Designing a nanobody against a bacterial cupin domain

The site on this bacterial cupin domain-containing protein posed a mixed chemical problem. Its strands and adjoining loops placed hydrophobic side chains among aspartates and glutamates, so a binder had to cover nonpolar surface while compensating nearby carboxylates for the water they lost.

Target sequence: MLREILTDRSDVLVRRVVLEPGEAMPWHTDPCRRFTVVVRGERIAIEFRDSGERITVPVHPGLADWDEPDPRVHRAVNDGTVPYEEVVLFFRDPPGCDPQPEHPGSA

Starting nanobody: QVQLVESGGGLVQTGGSLRLSCAASGRTSSSYTMGWFRQAPGKEREFVSSISASGGNTFYANSVKGRFTISRDNAKNTVYLQMNSLKAEDTAVYYCAASSFSFAGSTYPSLYNYWGQGTQVTVSS

Structure prediction before any mutation:
Amino acid sequence: MLREILTDRSDVLVRRVVLEPGEAMPWHTDPCRRFTVVVRGERIAIEFRDSGERITVPVHPGLADWDEPDPRVHRAVNDGTVPYEEVVLFFRDPPGCDPQPEHPGSA
Amino acid sequence: QVQLVESGGGLVQTGGSLRLSCAASGRTSSSYTMGWFRQAPGKEREFVSSISASGGNTFYANSVKGRFTISRDNAKNTVYLQMNSLKAEDTAVYYCAASSFSFAGSTYPSLYNYWGQGTQVTVSS
């Protein structure tokens, strides 16, 4: 997994991530509002640690939309056959939120 | 918090039309993916349709494609489900739901954080 901070400001953190096929993000929560832009990819899965549920989400380059804060521990997995790349803007809203804190440990 | 209130349900003949509305209130309701689910007596809640926060991505269950249209008016914080060519099997309580995740073409109720109380749709022959 490639992870690159593009800018880190008092109001916004911008991050680029590349997941190779089968790679997963760390388990995390999202206390900040964010905007996601898909640069490339075909499919991701969202896995929820507590329920064990897995949701398959088709994606395409240029797909972009808002994500609201969510307290559930989850991760994205590249469930496709090509690299998945995104840029995420983490807005520091609500104030004082920590952009995407990791929750390591066994499921 | 987001509060959701459905309206527009009722009794309609087979082949008729109804338009359901879902008024959202609370913080930042326009940034949620919105979905419609339905539940008939004795059955599990099933996915009907969803629309992304921007309105650019829409999804439909196969059973309603070509008959139902989801739309949203973010200035009014309202989501609509236009239901045409209604069938007896469309009889159910229809629920509006909101998800914090974009790109949610998911049929999984667990993706959705907030739920309305439902509105009854009854299709009679």

All structures and outcomes here were predicted by computation, and none was checked at the bench. Residues are numbered sequentially along each chain, not by an antibody scheme. Each design was made from, and compared with, the best one so far, called the incumbent.

1. F101H+S106M changed two residues in the binder's CDR3. F101 had rested against target F48, D70 and H74, while S106 only grazed target I55. Predicted binding was greatly reduced. No reliable pose emerged, so the cause was uncertain, although giving up a well-packed phenyl ring seemed the likelier culprit.

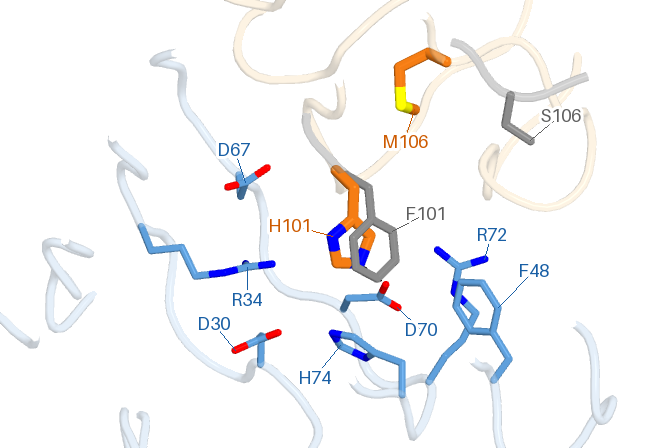
F101H+S106M near target F48, D70 and H74, with old side chains in gray, new ones in orange and target residues in blue. In every panel, a dashed line is a polar contact in that particular model; some don't hold up in repeat predictions, and the text doesn't count them.

2. S54D+L111G paired a CDR2 mutation with one in CDR3. S54 had hydrogen-bonded to target D65, and L111 had covered target F48 and I55 while its backbone bonded to target R72. The calculation strongly disfavored the pair and could not place the binder with confidence. Either mutation could have been responsible, since aspartate would bring a negative charge up to D65 and glycine would uncover hydrophobic surface.

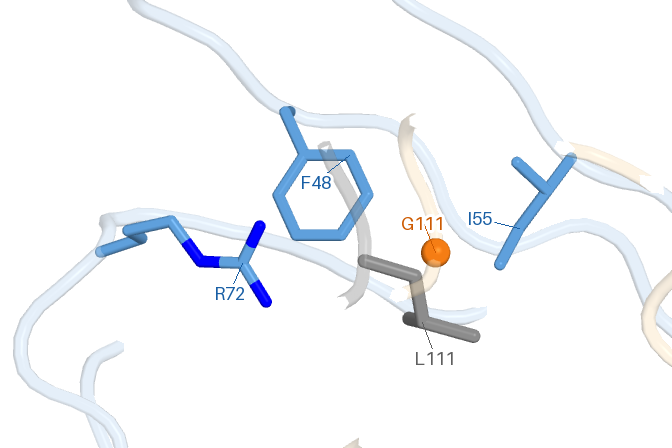
L111G with target F48, I55 and R72.

3. S100R+S110H replaced two CDR3 serines. S100 had lain against target E68 and D70, pairing backbones with the former and hydrogen-bonding to the latter. S110 had bonded to target E53 and, through its backbone, to target R72. This design was predicted to bind far more weakly, and its geometry was unresolved. Arginine might seem suited to such acidic surroundings, but added bulk at either position may have outweighed any attraction.

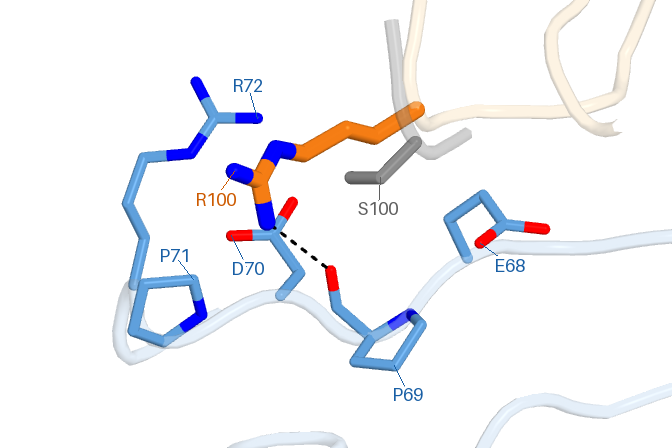
S100R beside the target loop from E68 to R72.

4. S100Y changed only the serine that sat against target E68 and D70. Predicted binding fell sharply, with no dependable model of the complex. Here position 100 alone was responsible, probably because an aromatic ring could not fit while the binder's backbone stayed paired with E68.

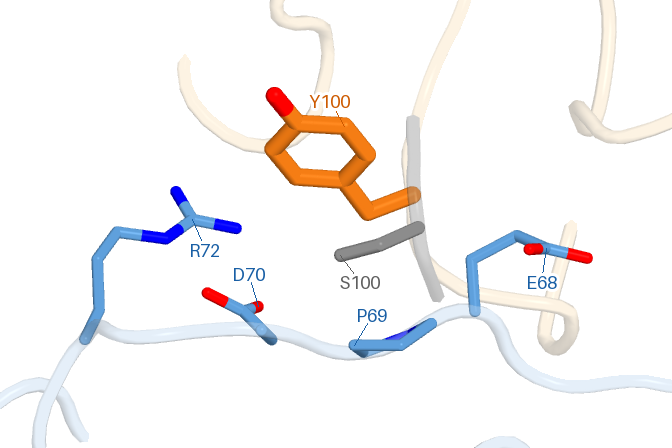
S100Y with target E68, P69, D70 and R72.

5. S100N put an amide in place of the hydroxyl at the same contact with target E68 and D70. Predicted binding was essentially unchanged, and the starting nanobody remained the incumbent. Asparagine preserved the hydrogen bonds to both residues and also touched target P69, bonding to its backbone. A compact polar residue apparently fitted, though its extra contacts brought no clear benefit.

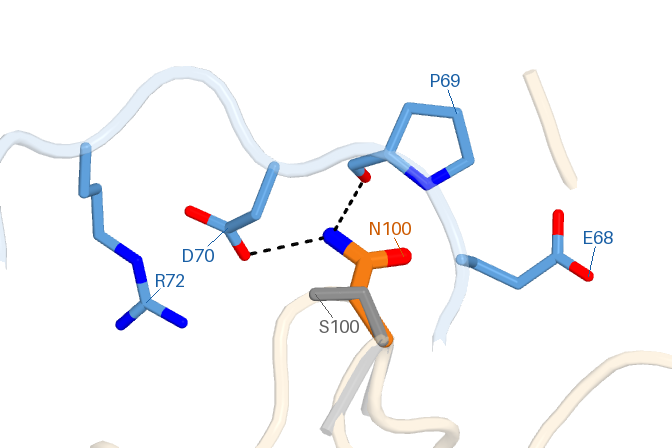
S100N with target E68, P69, D70 and R72.

6. N57R+S102G altered CDR2 and CDR3. N57 had only brushed target H60, L63 and D65, whereas S102 had leaned on target D65 and bonded to target D67 through both backbone and side chain. Predicted binding improved, and this design became the incumbent. R57 reached across target L63 to hydrogen-bond with the backbone of target P58. G102 kept the backbone bond to D67 and paired with the main chain of target W66. The longer reach of arginine or the closer approach of the backbones could have helped, but their effects were not separated.

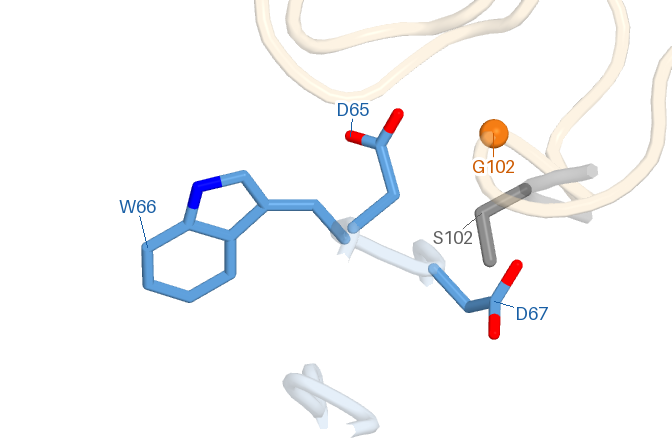
S102G alongside target D65, W66 and D67.

7. G102S+S110E restored one serine and replaced another. G102 had made backbone bonds to target W66 and D67, and S110 had bonded to target E53 and R72. The design was predicted to bind more weakly. S102 recovered its earlier contacts, binder R57 traded target P58 for a salt bridge with target D65, and binder F103 reached target I44. E110 kept the backbone bond to R72 but set its carboxylate close to E53. That repulsion was a plausible cause, although the reversion at 102 may have contributed.

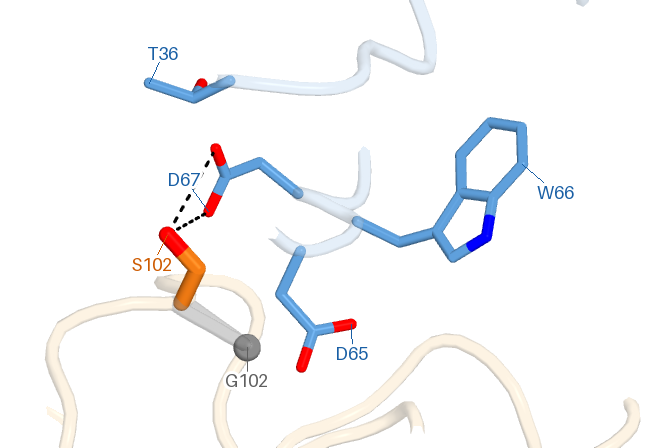
G102S with target T36, D65, W66 and D67.

8. S31R lengthened a CDR1 residue that had touched target W66 and hydrogen-bonded to target E68. The calculation showed no real preference, so the incumbent stood. Arginine lay against target E68 and R33 without the serine's hydrogen bond, and binder R57 lost its bond to target P58. Any gain from the new packing may have been offset by the nearby positive charge of R33.

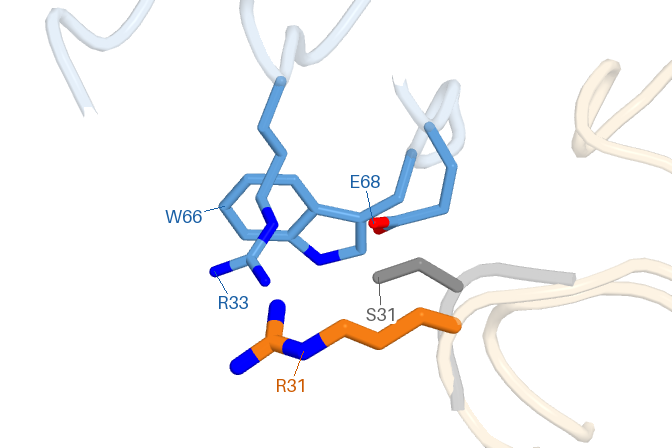
S31R among target R33, W66 and E68.

9. R57W+F101T added an aromatic ring to CDR2 and removed one from CDR3. R57 had contacted target P58 and L63, and F101 had nestled among target I46, F48, D70 and H74. Predicted binding was much reduced, and no trustworthy pose was found. Threonine was probably too small to replace the ring, but the loss of arginine could also have mattered.

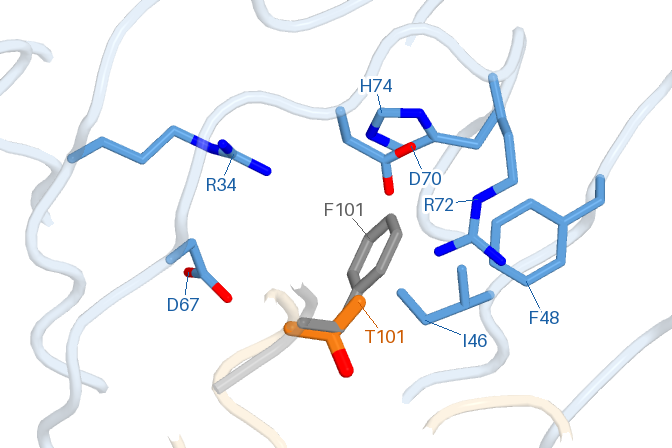
F101T facing target I46, F48, D70 and H74.

10. F101H, this time alone, exchanged the ring lying against target I46, F48, D70 and H74 for an imidazole. It was heavily disfavored by the calculation. Histidine still touched H74 and formed a hydrogen bond to D70, while binder S100 switched from D70 to the backbone of target P69. The packing against I46 and F48 was gone, suggesting that a polar bond could not substitute for hydrophobic coverage here. This mutation could also have accounted for the outcome of design 1.

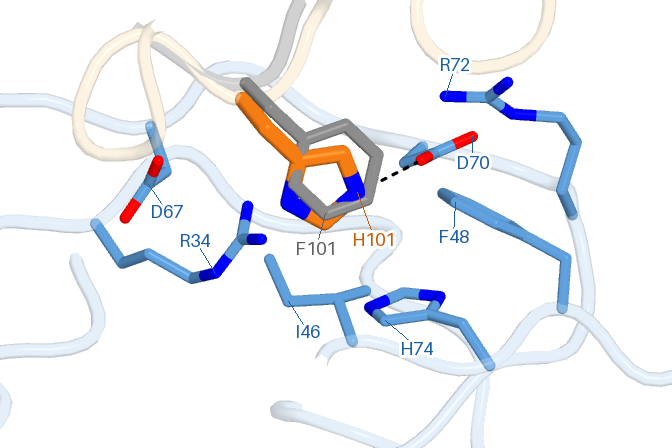
F101H with target I46, F48, D70 and H74.

11. F103I put a branched aliphatic side chain where the binder's phenylalanine had covered target V57, L63 and D65. Predicted binding stayed about the same, and the mutation was not kept. Isoleucine settled against target T36, L63, A64 and D65, with a backbone bond to target D67. This patch seemed to accept a different nonpolar shape, with no strict need for an aromatic ring.

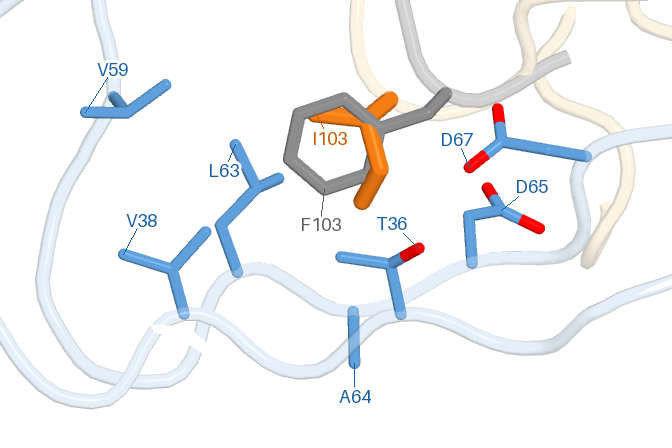
F103I near target T36, L63, A64, D65 and D67.

12. Y32L+S100L introduced leucines into CDR1 and CDR3. Y32 had rested on target E68, and S100 had hydrogen-bonded to target E68 and D70. The pair was predicted to bind much more weakly and yielded no convincing pose. The effect of Y32L was not isolated, but the result matched the pattern at 100, where serine and asparagine were accommodated and designs with bulkier or nonpolar residues were not.

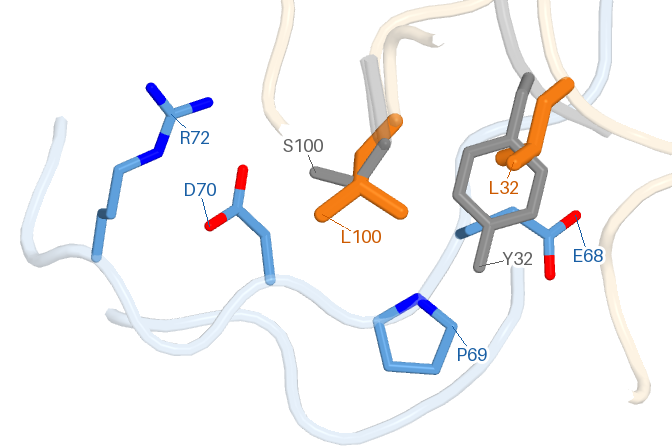
Y32L+S100L with target E68, P69, D70 and R72.

13. F101W enlarged the ring that contacted target I46, F48, D70 and H74. The calculation favored it, and it joined N57R+S102G in the incumbent. Tryptophan retained all those neighbors and added a hydrogen bond to D70, although binder R57 let go of target P58 and binder F103 left target V57. The indole apparently combined what phenylalanine and histidine had offered separately: a broad hydrophobic face and an NH donor for the carboxylate.

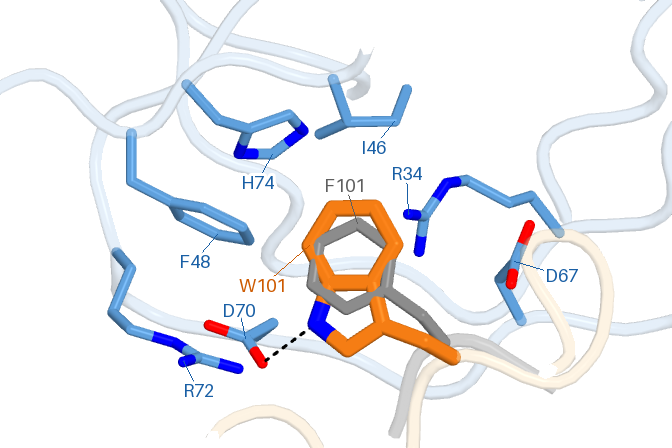
F101W among target I46, F48, D70 and H74.

14. F103W+Y108W enlarged two other CDR3 aromatics. In the incumbent, F103 had contacted target T36, V38, V59, L63 and D65, with backbone bonds to target W66 and D67, while Y108 lay on target I55. Predicted binding dropped steeply. W108 still touched I55, and W103 reached target I44 but lacked the backbone pairing with W66. Binder W101 also lost contact with target F48. The added bulk may have shifted the loop and unseated W101, though neither mutation could be blamed individually.

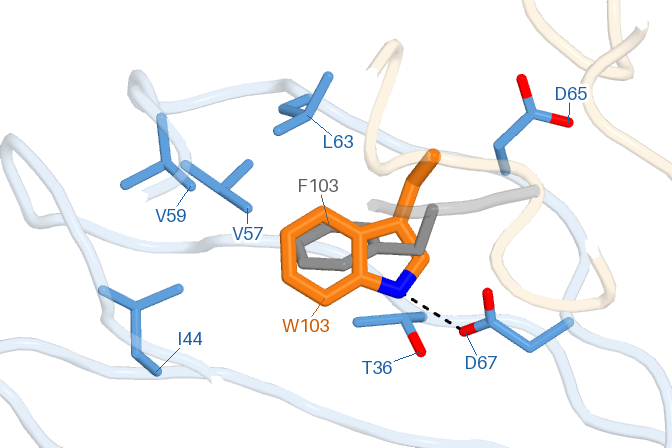
F103W with target T36, I44, V59, L63, D65 and D67.

15. G102K added a long, basic side chain where glycine had made backbone bonds to target W66 and D67. This design was predicted to bind more tightly and became the incumbent. Lysine stretched along target T36, L63 and D65 and formed a salt bridge with D67, keeping the backbone bond to D67 but not to W66. Binder F103 gained packing on target I44 and I46, and binder S100 moved its hydrogen bond from target D70 to the backbone of P69. Binder S52 and R57 lost contacts with target D65 and L63, respectively. Charge pairing and the new packing probably outweighed those losses, and position 102 evidently did not have to be small.

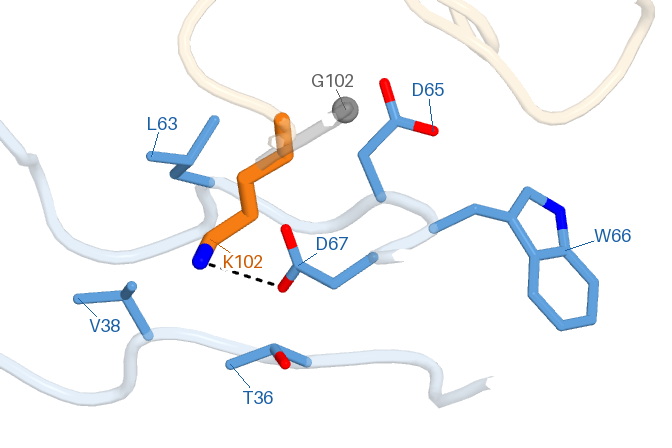
G102K with target T36, L63, D65, W66 and D67.

16. S31R was made again in this new background, where the serine still touched target W66 and hydrogen-bonded to target E68. Predicted binding was reduced, and the incumbent was retained. Arginine formed a salt bridge with E68 but left W66 and again approached target R33, even as binder R27 moved away from that residue. The neighboring positive charge probably limited what arginine could offer in both backgrounds, although the contacts did not clearly explain why it fared worse here.

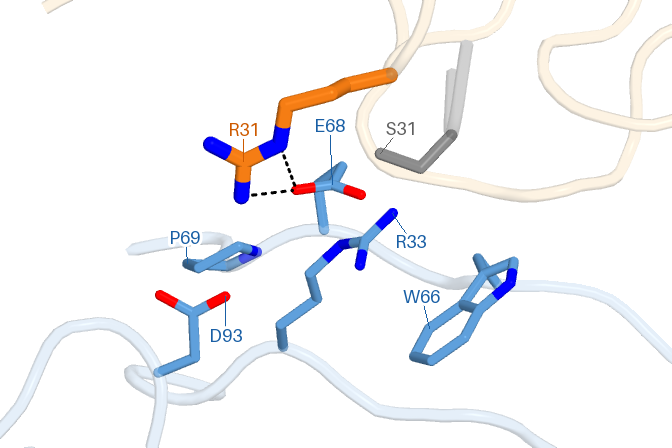
S31R with target R33, W66, E68, P69 and D93.

The best design overall was design 15, which carried N57R+F101W+S102K relative to the starting nanobody. It was predicted to bind far more tightly than the start, and its interface was modelled with confidence.

Final sequence: QVQLVESGGGLVQTGGSLRLSCAASGRTSSSYTMGWFRQAPGKEREFVSSISASGGRTFYANSVKGRFTISRDNAKNTVYLQMNSLKAEDTAVYYCAASSWKFAGSTYPSLYNYWGQGTQVTVSS

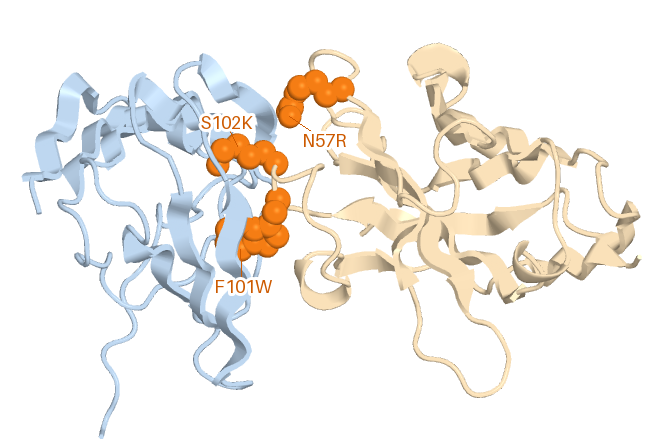
The whole final complex, with the target in pale blue, the binder in pale orange and the side chains changed by N57R+F101W+S102K as orange spheres.

The predictions favored an interface carried mainly by binder residues 100 to 103. Position 101 did best with a large aromatic that covered target I46 and F48 while donating a hydrogen bond to target D70. Position 102 benefited from lysine, which packed along the target's strands and paired with its D67. Position 100 suited a compact polar residue, serine or asparagine, with its backbone bonded to target E68. Position 103 accepted a moderately sized hydrophobe, phenylalanine or isoleucine, over target L63.

Around that core, the favored binder kept S31, S54 and S110 as hydrogen-bond partners for target E68, D65 and E53, respectively, with Y108 and L111 covering target I55. Binder R57 ended in a salt bridge with target D65, although its own contribution was never isolated.

The calculations argued against tyrosine at 100 and histidine at 101, and found nothing to gain from arginine at 31, beside target R33. Less directly, paired mutations cautioned against other bulky residues at 100, new carboxylates facing target E53 or D65, removing the side chain of binder L111, and enlarging 103 and 108 together. Even on this acidic surface, positive charge was predicted to help only where the side chain also suited its neighbors.